# An antibody Fv against a sigma-70 region 4 domain

The target is an RNA polymerase sigma-70 region 4 domain-containing protein from the Terrabacteria group.

Target sequence: MDVTRKRARAWLRMCSRIELDRAMEEARLTEQQREVIELMFTRGLSVVAIKLRCNMDESTVKRILARSYDKIYNVIM

Starting heavy (HC) and light (LC) chains, each numbered sequentially: VH: QVHLVQSGAEVKKPGASVKVSCKASGYTFTELAIHWVRQAPGQRLEWMGWIVLDVGLTRYSQKFQDRVTITRDTSASTAYMELSSLRSEDTAVYYCALRDYGYGDYYFGIWGQGTMVTVSS VL: DIVMTQSPDSLAVSLGERATINCKSSQNLFDSSIQKNYLAWYQQKPGQPPKLLFYWASTRASGVPDRFSGSGSGTDFTLTISSLQAEDVAVYYCHQPYGAPITFGGGTKVEIK

All structures and binding effects here are computed, and none has been tested experimentally.

## The heavy chain along the target helix

The first variant is HC W50F in CDR-H2, where the tryptophan packs against target M14. It is predicted to bind less well than the starting design. Phenylalanine still reaches M14, but its smaller ring probably covers less surface.

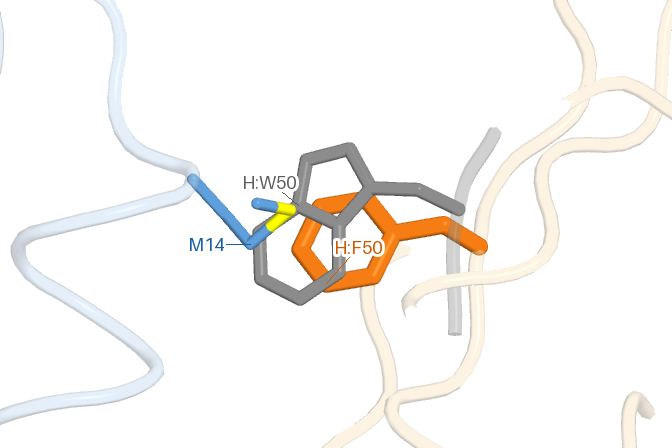
HC W50F beside target M14, with the old side chain gray, the new one orange and the target blue. Here and below, any dashes link polar atoms that lie close in one sampled model; some don't hold up in repeat predictions, and the text doesn't count them.

HC R99I, in CDR-H3, replaces an arginine that packs on target M14 and hydrogen-bonds to the backbone of target R13, despite their like charges. The calculations suggest poorer binding. Isoleucine only grazes M14 and has no side-chain donor, so relieving the repulsion apparently costs more than it returns.

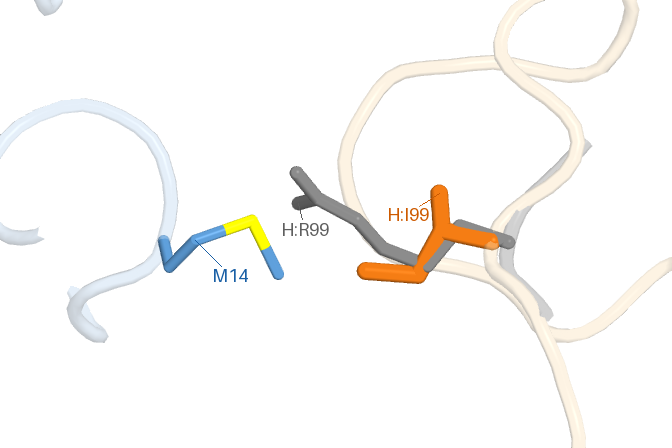
HC R99I near target M14, with the old binder overlaid on the new pose.

HC V55 in CDR-H2 rests on target R7 and hydrogen-bonds to it through its backbone. With HC V55Q, the binder should hold the target less avidly. The model finds no reliable pose, perhaps because a long, polar side chain suits this contact poorly.

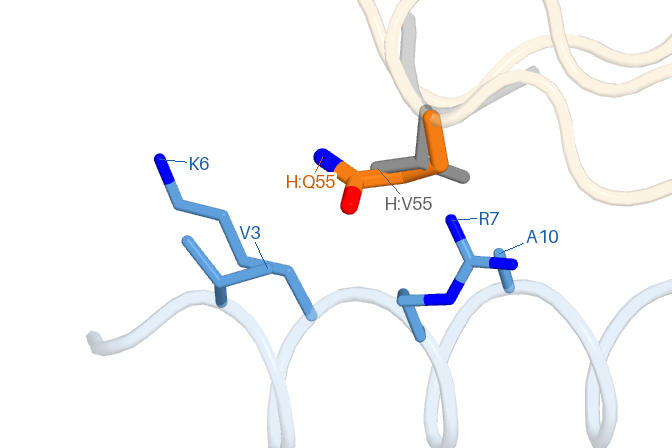
HC V55Q with target V3, K6, R7 and A10.

HC R99F puts a ring in place of the arginine that meets target R13 and M14. It is expected to weaken binding. Phenylalanine packs on M14, while HC W50 gains target W11 and the LC A100 backbone bonds to target S16. These gains seemingly cannot replace the hydrogen bond to R13.

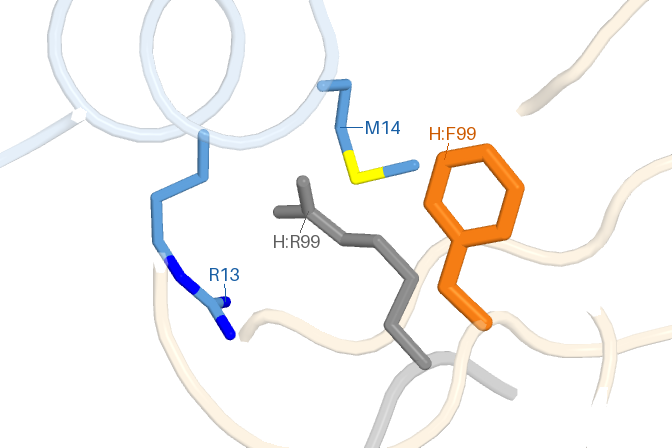
HC R99F with target R13 and M14.

## CDR-L3 at target R17 and I18

LC Y98 packs on target R17 and I18 and makes backbone-to-backbone hydrogen bonds with both. The LC Y98I variant is modeled as a worse binder than the working design, still the starting sequence. Isoleucine keeps the I18 bond and R17 packing and bonds to target S16. However, the R17 backbone bond and LC Y38's packing on R17 disappear, suggesting that tyrosine helps organize its surroundings.

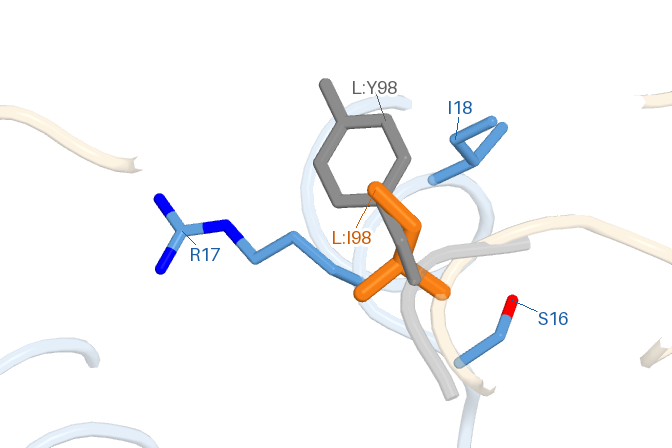
LC Y98I with target S16, R17 and I18.

LC Y98S trades the same ring on target R17 and I18 for a small hydroxyl side chain. The prediction points to far poorer binding. No dependable pose emerges, plausibly because serine offers so little packing surface.

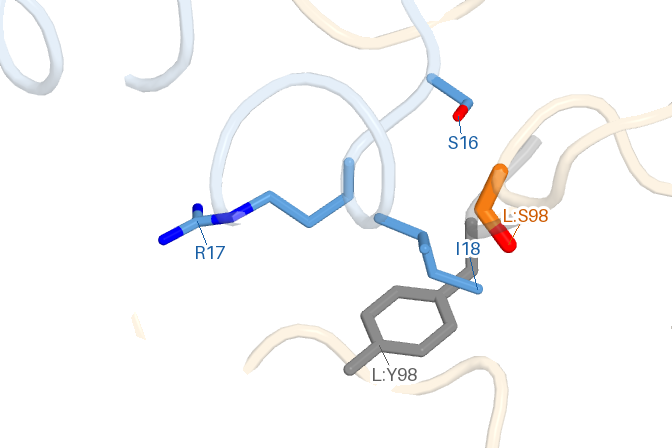
LC Y98S with target S16, R17 and I18.

## Around target M14 and C15

HC W50K replaces the indole on target M14 with a flexible, charged chain. This binder should engage the target far less avidly. Its pose is uncertain, but a positive charge is probably a poor substitute for a broad ring against methionine.

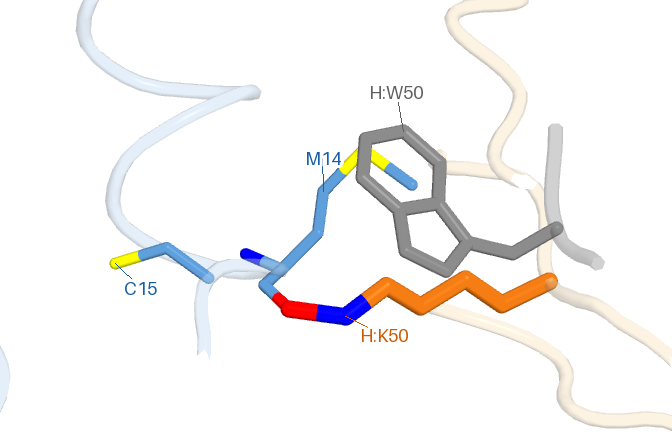
HC W50K with target M14 and C15.

HC Y106N, in CDR-H3, removes a tyrosine that only brushes target C15, L20, F41 and T42. The swap is expected to improve binding, and it joins the working design. Asparagine makes no lasting target contact, but HC W50 now packs on target W11. Shedding a bulky, little-used ring may let the heavy chain settle differently.

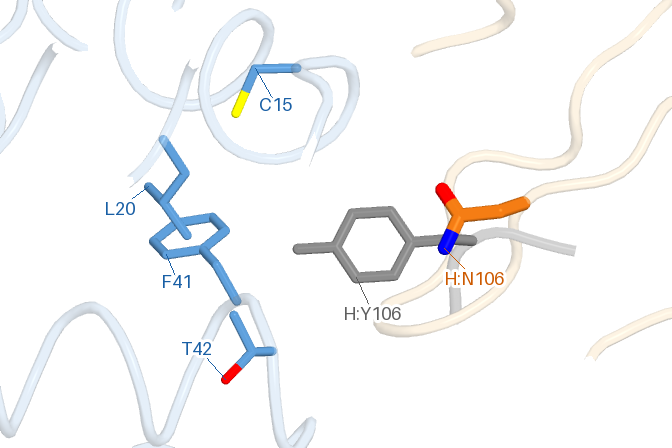
HC Y106N with target C15, L20, F41 and T42.

In this new background, HC R99 only skims target M14. The HC R99Y variant is predicted to be a worse binder than the working design. Tyrosine packs on M14, as phenylalanine did, without bonding to target R13. The contacts don't explain the drop, but packing alone appears insufficient.

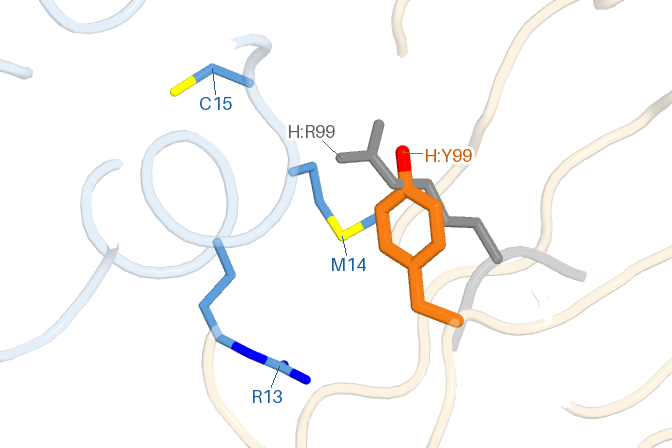
HC R99Y with target R13, M14 and C15.

HC R99H tries a smaller ring in place of that arginine at the edge of target M14. Modeling suggests better binding, and the swap is carried forward. Histidine both packs on M14 and hydrogen-bonds to the target R13 backbone. HC V52 also gains M14, though HC W50 loses target W11. A compact, mostly neutral donor probably supplies the bond without arginine's repulsion.

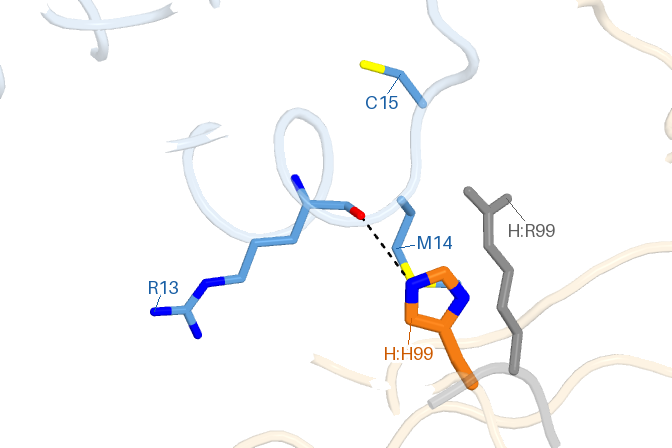
HC R99H with target R13, M14 and C15.

## The CDR-L3 and CDR-H2 contacts

LC Y98W enlarges the ring lying on target R17 and I18. The binder should hold the target much less avidly than the working design. Tryptophan keeps the packing and both backbone bonds, though LC D31 stops packing on R17. That small change hardly explains so large a drop.

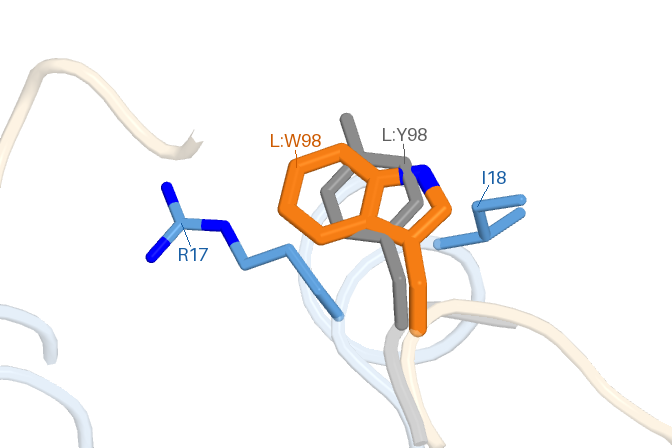
LC Y98W with target R17 and I18.

Next door, LC G99L adds a side chain where glycine lightly touches target S16 and I18. It is expected to weaken binding sharply. Leucine packs on I18, but LC D31 and LC Y38 lose their packing on target R17, and LC Y98 loses its backbone bond to it. Glycine's small size or backbone freedom probably lets the loop sit properly.

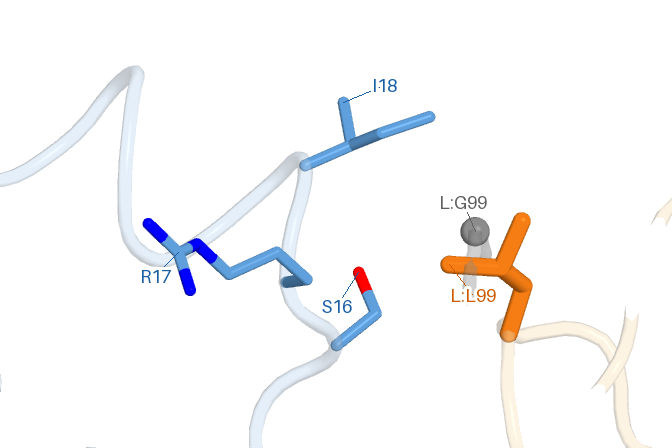
LC G99L with target S16, R17 and I18.

HC L57 in CDR-H2 packs against target R7, A10 and W11. The HC L57E variant is computed to be a far worse binder. It has no convincing pose. Although R7 might seem a partner for glutamate, the patch probably needs leucine's nonpolar surface.

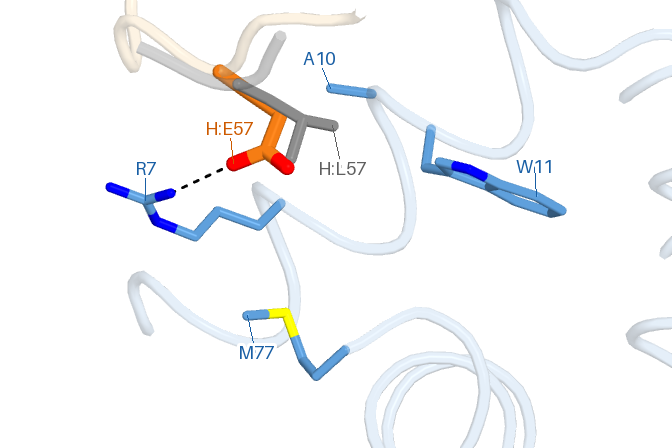
HC L57E with target R7, A10, W11 and M77.

LC Y98Q substitutes a flexible amide for the tyrosine on target R17 and I18. The calculations indicate much poorer binding. Glutamine barely reaches target S16 and R17, and LC D31 and LC Y38 no longer pack on R17. HC V52 loses target M14 while HC Y101 gains target A10, so the disturbance seems to spread to the heavy chain.

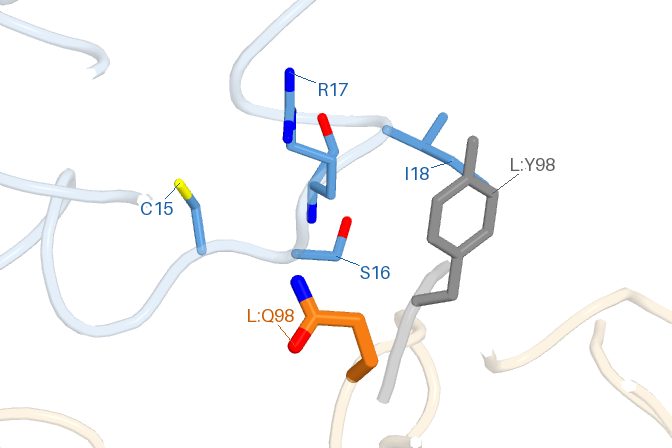
LC Y98Q with target C15, S16, R17 and I18.

HC V55A trims a valine that now packs on target K6 as well as R7. The resulting binder should bind far less avidly. Alanine retains the R7 packing and backbone bond but loses K6, which suggests that valine's methyl groups matter.

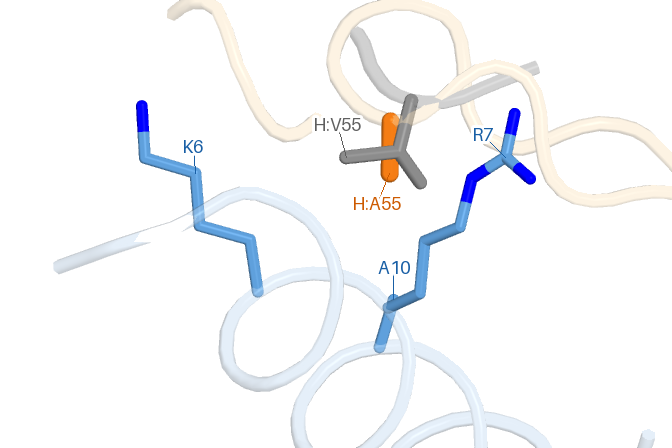
HC V55A with target K6, R7 and A10.

LC Y98N places a shorter amide at tyrosine's contact with target R17 and I18. It is expected to weaken binding greatly. Asparagine packs on target S16 and hydrogen-bonds to S16 and the R17 backbone, but I18 is released, and LC D31 and LC Y38 stop packing on R17. Polar contacts apparently cannot stand in for tyrosine's fit.

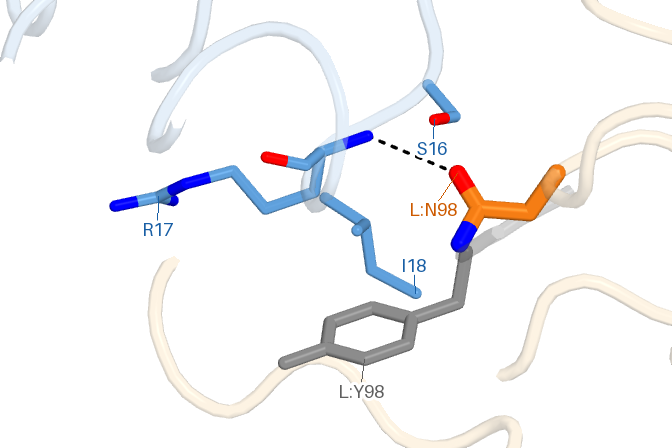
LC Y98N with target S16, R17 and I18.

## CDR-L1 and the tip of CDR-H2

LC I34 in CDR-L1 packs on target T42 and R43. The LC I34R variant is predicted to be a better binder and becomes the working design. Arginine forms salt bridges with target D21 and E38 and packs on target R17, while HC W50 regains target W11. LC D31 loses its salt bridge and packing with R17 and lies near the like-charged D21. The two new ion pairs probably outweigh these costs and the repulsion between the arginines.

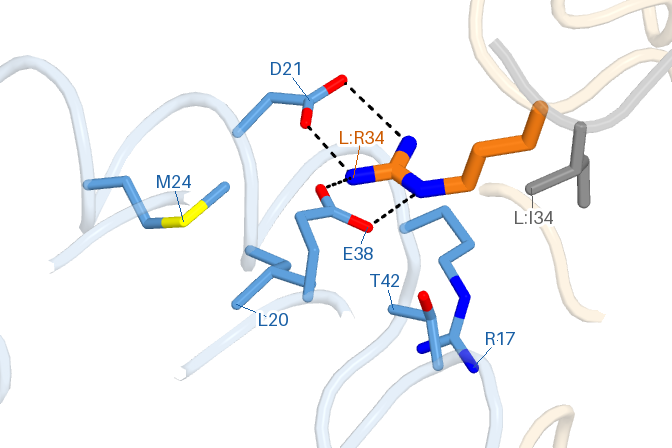
LC I34R with target R17, D21 and E38, with the old binder overlaid on the new pose.

HC V55T exchanges a methyl for a hydroxyl in the valine on target K6 and R7. The model suggests far poorer binding. Threonine keeps valine's contacts, and salt bridges appear from HC E31 to target R9, HC R59 to target E19 and LC D31 to target R17. HC H99, however, loses its bond to the target R13 backbone. That loss and the added polarity may contribute, though the contacts leave the size of the drop unexplained.

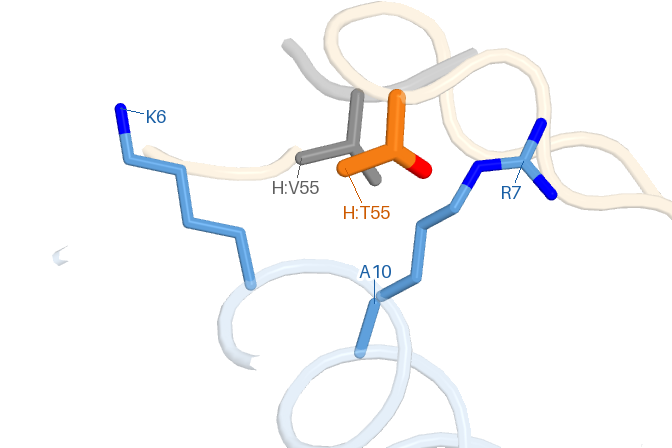
HC V55T with target K6, R7 and A10.

## What the target wants

The best design carries HC R99H/Y106N and LC I34R. Its modeled interface is confident, and it is predicted to bind far better than the start.

Final sequence: VH: QVHLVQSGAEVKKPGASVKVSCKASGYTFTELAIHWVRQAPGQRLEWMGWIVLDVGLTRYSQKFQDRVTITRDTSASTAYMELSSLRSEDTAVYYCALHDYGYGDNYFGIWGQGTMVTVSS VL: DIVMTQSPDSLAVSLGERATINCKSSQNLFDSSRQKNYLAWYQQKPGQPPKLLFYWASTRASGVPDRFSGSGSGTDFTLTISSLQAEDVAVYYCHQPYGAPITFGGGTKVEIK

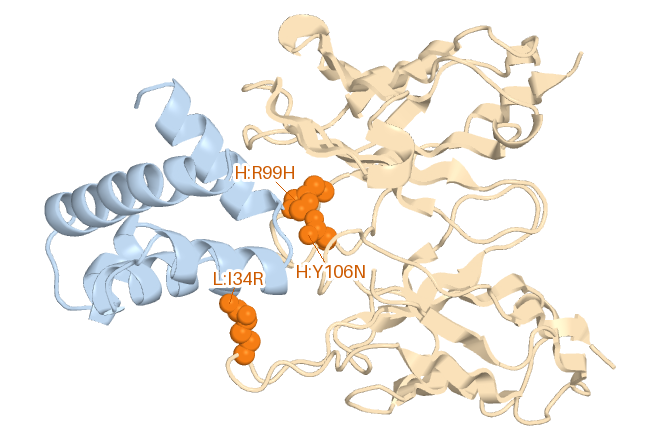
The final complex, with the target pale blue, the binder pale orange and the changed side chains as orange spheres.

Along the target helix, the predictions favor nonpolar packing: HC V55 on K6 and R7, HC L57 on R7, A10 and W11, and HC W50 on W11 and M14. HC A33, H35 and V52 complete the surroundings of M14. At HC 99 they favor histidine, which combines M14 packing with a hydrogen bond to the target R13 backbone. At HC 106, asparagine does better than a loosely engaged tyrosine.

On the light chain, they favor LC Y98 and G99, preserving the backbone bonds to target R17 and I18, and an arginine at LC 34 to reach target D21 and E38.

The swaps to avoid, by these predictions, put charge at HC 50 or 57, shrink HC W50, shrink HC V55 or make it polar, or add bulk at LC 99. Even close relatives, such as tryptophan for LC Y98 or threonine for HC V55, can keep the local contacts and still lose much of the predicted binding.